User: A single tryptophan lies among the helices and loops of the site I am studying, on a tail assembly chaperone from Paraburkholderia. The binder is an antibody Fv.

Target: MPYVLAKNPTFTTLVRVVEPGTADDGSLETHEFTAEFKRLKRDEAEALMKSGQLAYVVLADVLVGWSGLKGEDGAVLPFTTQYRDALLQIPHAIVALWDAFLLNTSGAARKN

Starting design: VH: EVTLKESGPALVKPTQTLTLTCTFSGFSLSIDVLEVGWIRQPPGKALEWLANILPFDVKFYNPSLKNRLTISKDTSKNQVVLTMTNMDPVDTATYYCARMRVLAIDVWGQGTMVTVSS VL: DIQMTQSPSSLSASVGDRVTITCLASEDIYGFLAWYQQKPGKAPKLLIYAASVLQSGVPSRFSGSGSGTDYTLTISSLQPEDFATYYCQQNAKGRSTFGGGTKVEIK

Co-folded model of the target and the binder:
Amino acid sequence: MPYVLAKNPTFTTLVRVVEPGTADDGSLETHEFTAEFKRLKRDEAEALMKSGQLAYVVLADVLVGWSGLKGEDGAVLPFTTQYRDALLQIPHAIVALWDAFLLNTSGAARKN
Amino acid sequence: EVTLKESGPALVKPTQTLTLTCTFSGFSLSIDVLEVGWIRQPPGKALEWLANILPFDVKFYNPSLKNRLTISKDTSKNQVVLTMTNMDPVDTATYYCARMRVLAIDVWGQGTMVTVSS
Amino acid sequence: DIQMTQSPSSLSASVGDRVTITCLASEDIYGFLAWYQQKPGKAPKLLIYAASVLQSGVPSRFSGSGSGTDYTLTISSLQPEDFATYYCQQNAKGRSTFGGGTKVEIK
């Protein structure tokens, strides 16, 4: 199949947030949802990284949607800038989103 | 379980160039997506950050040492390399490599002691 | 560059004491502050990240607080294994800075 130069302006990926469990025993919990990110060209991604901006500032710019993210009552939360900003105040979420964004933007392969 | 191991010479003469290698093992991720850093600690002294390498070959250096440091990745070997020129006895320290995350260092190497003397 | 001023440089305390260590940043670091514990001859170990979030496996007697430029590590009831040197670290703008360290010793 021919490669299409003008690709979709976004991509989606699974995000796995690992948090301490509710039991005080050192257990971990994993939570999953799908995030939608801007598709950056290599030079755009490089410039963004060189800017020295805080990770949540970068994520606020590149995170443009999600599905399957649930609130406290178990209801799926819509993507809004208010909910985006609230998500980006949660350190475990920042780490998970950052890792997912970089993996899919840099093209790095997972090693076994 | 991710592990990091520093390797390099234990003894370096003044003016020589130090080359340290950090080897990652025990996980399935490529180092291309990781932020990796180097930190040193002179005997009995505080931790001092040296350099980070980020995805897309983006690099940050301690400004007081910028002209002496070079950091690079070799993804085919799961290695990060630090080079430090014009070594001096004051550079005697334990050198650590570390997996850096946006929020903290979550994995430290065991450290390698480098002594700079005649 | 962001300077981190950590205080005190050392302290003496007894088992069961409440211990407080502070770090002051020269400018806002937006909660991007971590705390590490280091025992002699060992690499540092992460305790707290994002100013207040406990790393997995770290006892709940450790807590972190603060915002802006002022940050605090608290050990609510010091245990024998807590005698160590503690470091803060900021990573707000792509460059990292450590505090000078606080050695916690047996009184």

How should I read the trials?

Expert: The structures and binding outcomes are all computational estimates, and none has been measured. Each substitution is made on the best design so far and compared with it. Residues are numbered sequentially along each chain, not by an antibody scheme.

User: Heavy-chain Ser28, in CDR-H1, only grazes target Lys111. What does S28E do?

Expert: It is expected to leave affinity about the same, so serine stays. The glutamate forms a salt bridge with target Arg110, but the attraction may do little more than repay the cost of taking both charges away from water.

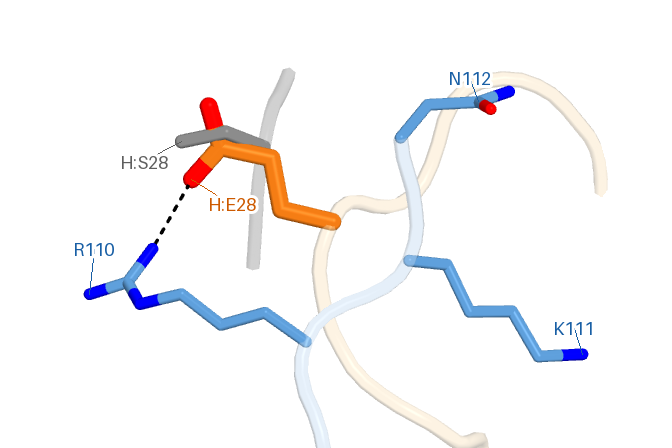
Heavy-chain S28E, with the old side chain in gray, the new one in orange, and target Arg110, Lys111 and Asn112 in blue. In every panel, a dashed line is a polar contact in that particular model; a bond that most other predictions lack is treated as absent in the text.

User: Light-chain Tyr49, a framework residue, hydrogen-bonds to target His92. What about Y49F?

Expert: This is expected to enhance affinity, and it becomes the best design so far. Phenylalanine gives up the hydrogen bond and just brushes target Pro91, His92 and Val95, while heavy-chain Phe60 now rests against target Lys50. The local contacts do not explain the gain; perhaps removing the hydroxyl lets the Fv settle differently.

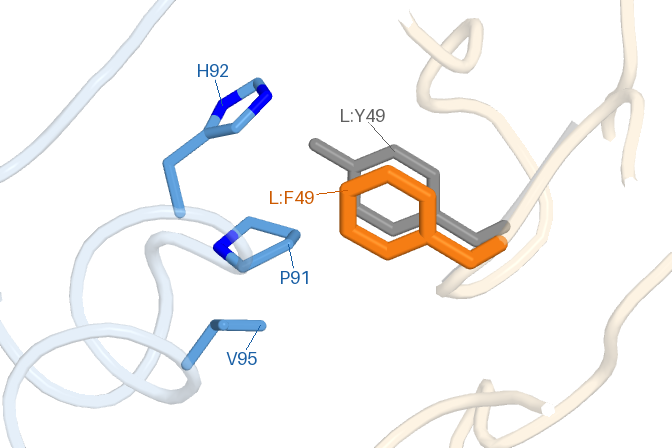
Light-chain Y49F beside target Pro91, His92 and Val95.

User: Heavy-chain Phe56, in CDR-H2, lies against target Arg42, Ala45, Glu46, Thr105 and Ser106. How does F56E fare?

Expert: The variant is expected to be a far weaker binder and is dropped. Glutamate forms a salt bridge with target Arg42 and still meets Glu46, but loses the other partners, and heavy-chain Val58 parts from target Glu46. The ring probably spans two helical stretches in a way one ion pair cannot replace, and the neighboring acids may repel each other.

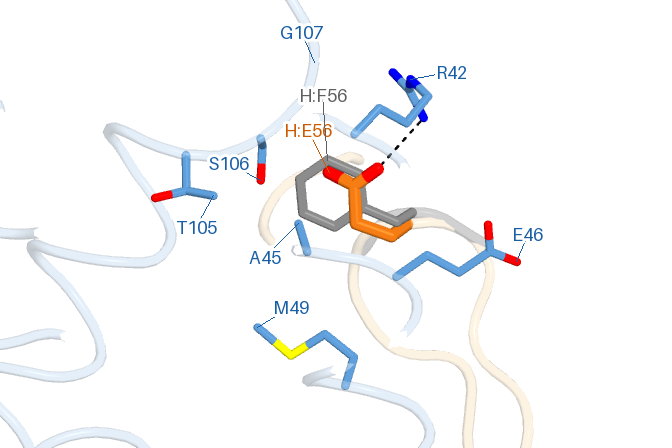
Heavy-chain F56E among target Arg42, Ala45, Glu46, Met49, Thr105 and Ser106.

User: Light-chain Phe49 has only glancing contact with target Pro91, His92 and Val95. What happens with F49S?

Expert: It is expected to reduce affinity, so phenylalanine remains. Serine reaches only target Val95, and faintly. Light-chain Tyr30 picks up target Tyr56, but heavy-chain Val58 loses target Glu46. Even a loosely fitted ring seems to offer useful nonpolar bulk here.

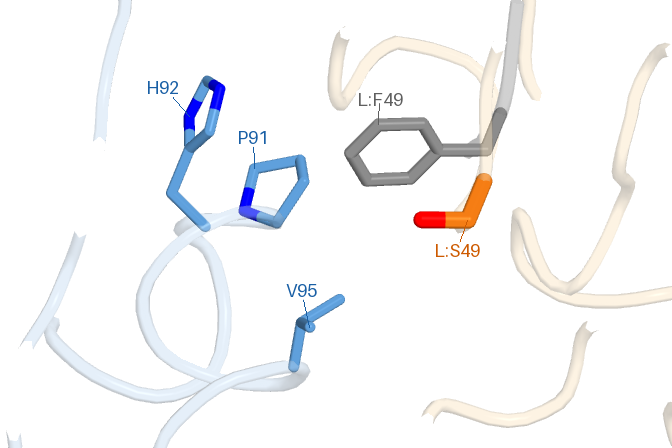
Light-chain F49S with target Pro91, His92 and Val95.

User: Light-chain Ser56, in CDR-L2, skims target Leu28. What about S56T?

Expert: Predicted affinity is essentially unchanged, and the substitution is not kept. Threonine has no lasting target contact. Elsewhere, light-chain Tyr30 gains target Tyr56 while light-chain Phe32 loses target Leu54, shifts that may cancel.

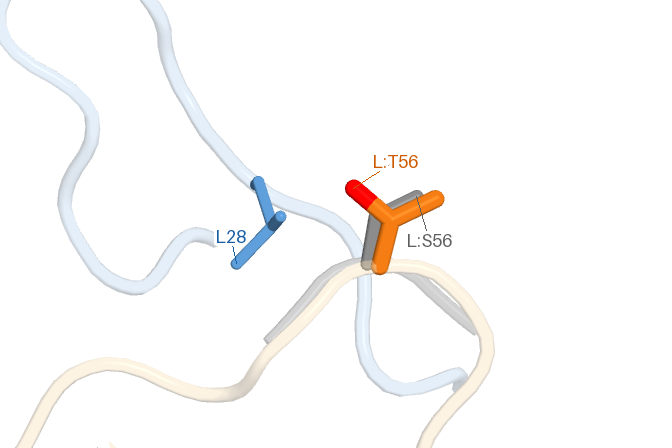
Light-chain S56T near target Leu28, with the old binder laid onto the new pose.

User: Heavy-chain Ser30, in CDR-H1, is just within reach of target Ala108. How does S30Y compare?

Expert: It is expected to bind about equally well, so serine is retained. Tyrosine leans on target Ala109, but an alanine probably offers a large ring too little surface to matter.

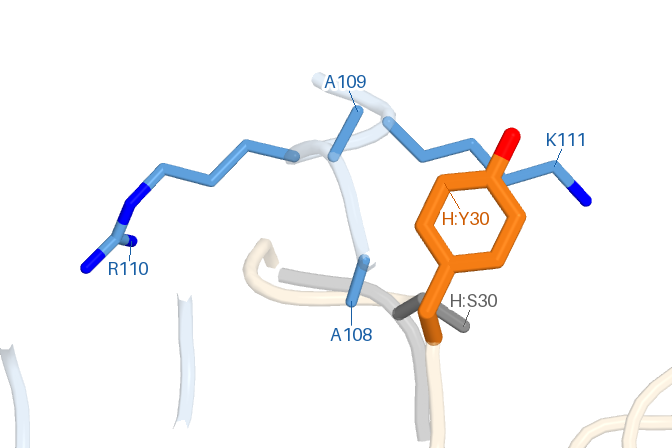
Heavy-chain S30Y alongside target Ala108, Ala109, Arg110 and Lys111.

User: Light-chain Phe32, in CDR-L1, sits against target Leu54, Ala55 and Tyr56. What does F32Y do?

Expert: The variant is expected to be a stronger binder and is carried forward. Tyrosine keeps all that packing and adds a hydrogen bond to the backbone of target Tyr56, while light-chain Phe49 settles onto target Pro91. The likely advantage is a polar anchor added without sacrificing the ring's fit.

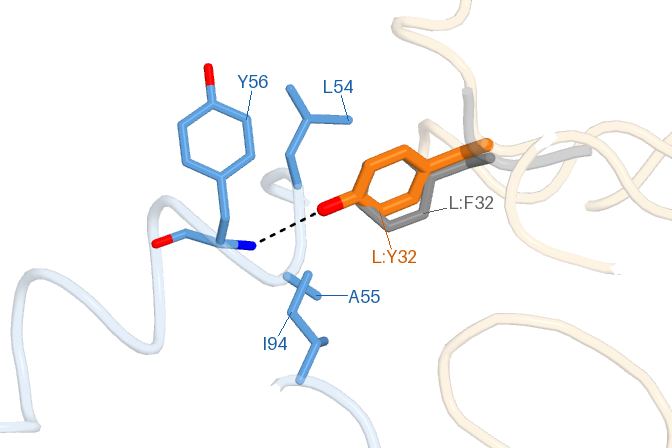
Light-chain F32Y with target Leu54, Ala55, Tyr56 and Ile94.

User: Heavy-chain Leu103, in CDR-H3, contacts target Pro91, Ile94 and Val95. And L103F?

Expert: It is expected to enhance affinity and joins the best design so far. Phenylalanine meets the same residues, presumably covering this hydrophobic patch more fully. Nearby, heavy-chain Arg101 gains contact with target Val95, light-chain Tyr32 trades packing against target Ala55 for a hydrogen bond to its backbone, and light-chain Phe49 eases off target Pro91.

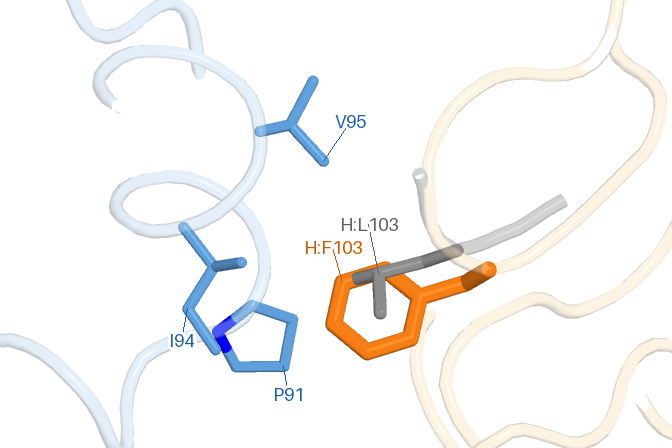
Heavy-chain L103F facing target Pro91, Ile94 and Val95.

User: Light-chain Lys93, in CDR-L3, brushes target Gly52. What follows from K93Q?

Expert: No real change in affinity is expected, and lysine stays. Glutamine only grazes target Gly52 and Leu54, which suggests a rim position where the positive charge matters little.

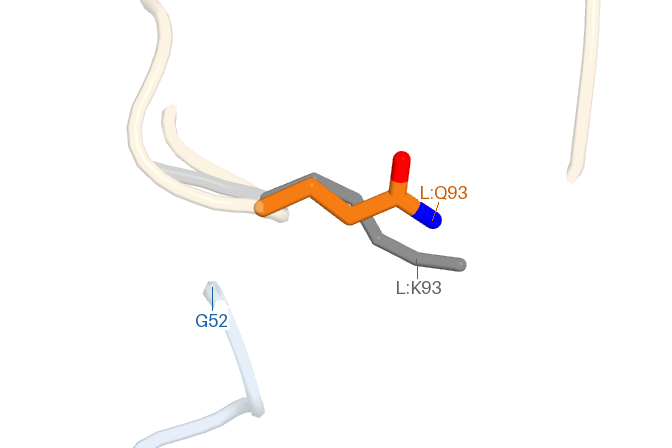
Light-chain K93Q near target Gly52.

User: Heavy-chain Val102, in CDR-H3, rests on target Val95 and the site's tryptophan, Trp98. How does V102I fare?

Expert: It is expected to be a weaker binder, so valine remains. Isoleucine keeps target Trp98 and reaches Ala55 and Ile94, but leaves Val95. Heavy-chain Arg101 also loses target Val95, though heavy-chain Leu29 gains target Arg110. The extra carbon may push CDR-H3 out of a snug fit.

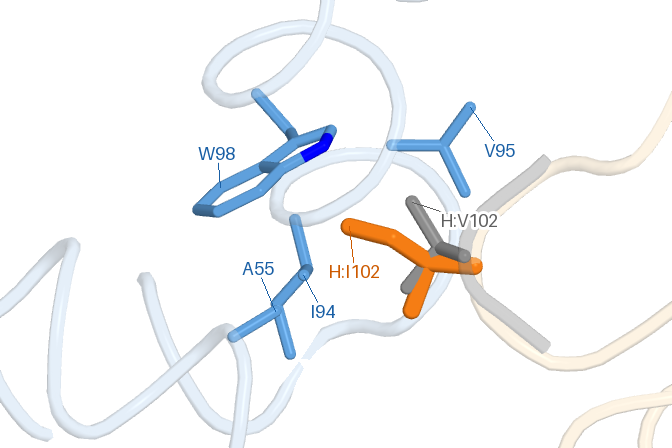
Heavy-chain V102I among target Ala55, Ile94, Val95 and Trp98.

User: Light-chain Tyr32 lies against target Leu54 and Tyr56 and hydrogen-bonds to the target backbone at Ala55 and Tyr56. What about Y32L?

Expert: This is expected to reduce affinity sharply and is discarded. Leucine retains only target Leu54, and heavy-chain Val33 loses target Leu103. Taken with the phenylalanine version, this suggests that both the ring's reach and the hydroxyl contribute.

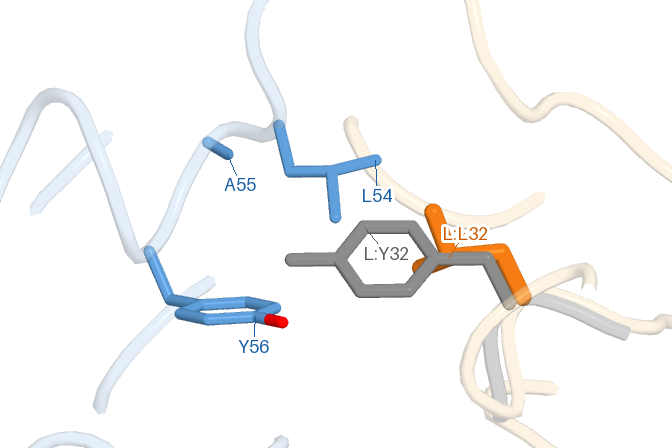
Light-chain Y32L beside target Leu54, Ala55 and Tyr56.

User: Heavy-chain Phe60, in CDR-H2, leans on target Lys50. What does F60L do?

Expert: The variant is expected to be a weaker binder, so the ring stays. Leucine finds no stable partner on the target, and heavy-chain Arg101 loses target Val95. Leucine is probably too short to lie along the lysine's hydrocarbon stem.

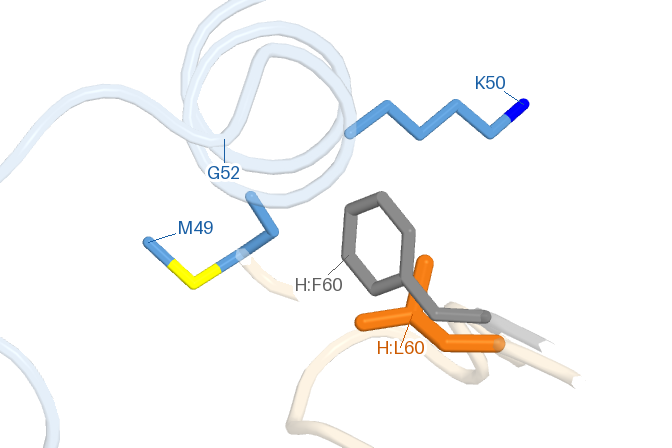
Heavy-chain F60L with target Met49, Lys50 and Gly52.

User: Heavy-chain Pro55, in CDR-H2, lightly touches target Met49 and Leu102. How does P55L compare?

Expert: Affinity is expected to stay level, and proline is kept. Leucine contacts target Ser106, while target Met49 passes from heavy-chain Phe56 to heavy-chain Leu54. The packing appears to be redistributed without net benefit.

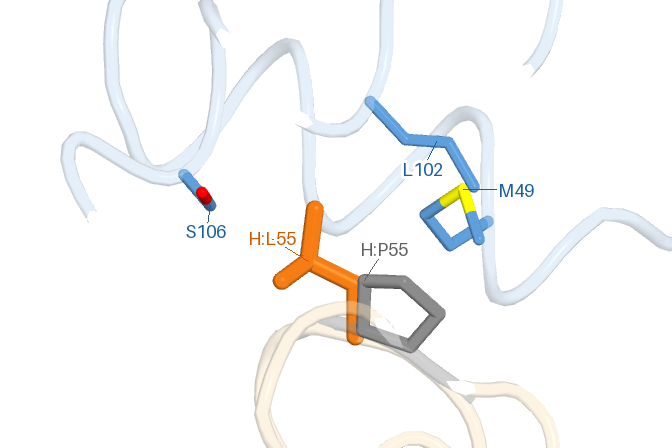
Heavy-chain P55L near target Met49, Leu102 and Ser106.

User: Heavy-chain Phe103 covers target Pro91, Ile94 and Val95. What happens with F103R?

Expert: It is expected to reduce affinity greatly, and phenylalanine stays. The variant cannot be placed reliably on the target, so its contacts are unknown. Since both leucine and phenylalanine fit here, a plausible cause is the cost of burying a charge against a nonpolar patch.

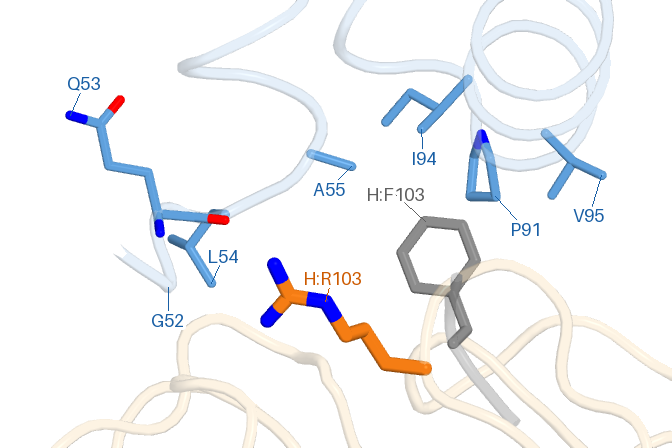
Heavy-chain F103R laid onto the earlier design's pose, with target Leu54, Ala55, Pro91, Ile94 and Val95.

User: Light-chain Ser56 still skims target Leu28. What about S56Y?

Expert: It is expected to be a comparable binder and is not adopted. Tyrosine lies against target Gly26 and Leu28 and hydrogen-bonds to that glycine's backbone. Heavy-chain Val102 gains target Ala55, while heavy-chain Arg101 loses target Val95. With serine, threonine and tyrosine all faring alike, this position seems peripheral.

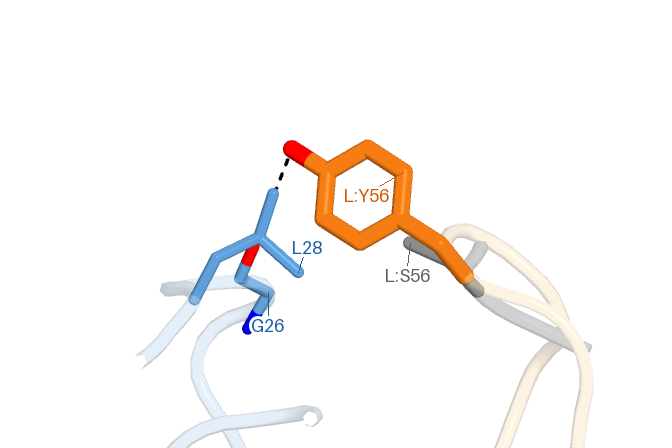
Light-chain S56Y beside target Gly26 and Leu28.

User: Which design comes out best overall?

Expert: The one combining light-chain F32Y/Y49F with heavy-chain L103F. It is expected to be a far stronger binder than the starting design, and its interface is predicted with confidence.

Final design: VH: EVTLKESGPALVKPTQTLTLTCTFSGFSLSIDVLEVGWIRQPPGKALEWLANILPFDVKFYNPSLKNRLTISKDTSKNQVVLTMTNMDPVDTATYYCARMRVFAIDVWGQGTMVTVSS VL: DIQMTQSPSSLSASVGDRVTITCLASEDIYGYLAWYQQKPGKAPKLLIFAASVLQSGVPSRFSGSGSGTDYTLTISSLQPEDFATYYCQQNAKGRSTFGGGTKVEIK

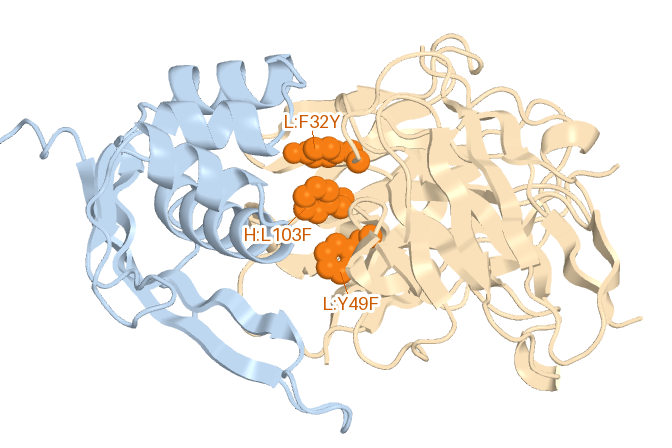
The whole final complex, with the target in pale blue, the binder in pale orange, and the side chains from light-chain F32Y/Y49F and heavy-chain L103F as orange spheres.

User: What does this target want from a binder?

Expert: The predictions favor well-fitted rings and nonpolar side chains in three areas. On the target helix from Pro91 to Trp98, they prefer phenylalanine at heavy-chain 103, compact valine at heavy-chain 102 and phenylalanine at light-chain 49. Heavy-chain Arg101 adds a salt bridge to target Asp99, though no trial tests its worth. Along target Leu54 to Tyr56, they prefer tyrosine at light-chain 32, which both packs and hydrogen-bonds to the backbone. Across target Arg42 to Lys50, they favor keeping phenylalanine at heavy-chain 56 and 60.

They argue against glutamate at heavy-chain 56, arginine at heavy-chain 103, extra bulk at heavy-chain 102, and trading these rings for smaller side chains. New contacts at the rim, even a salt bridge or hydrogen bond, bring little predicted gain.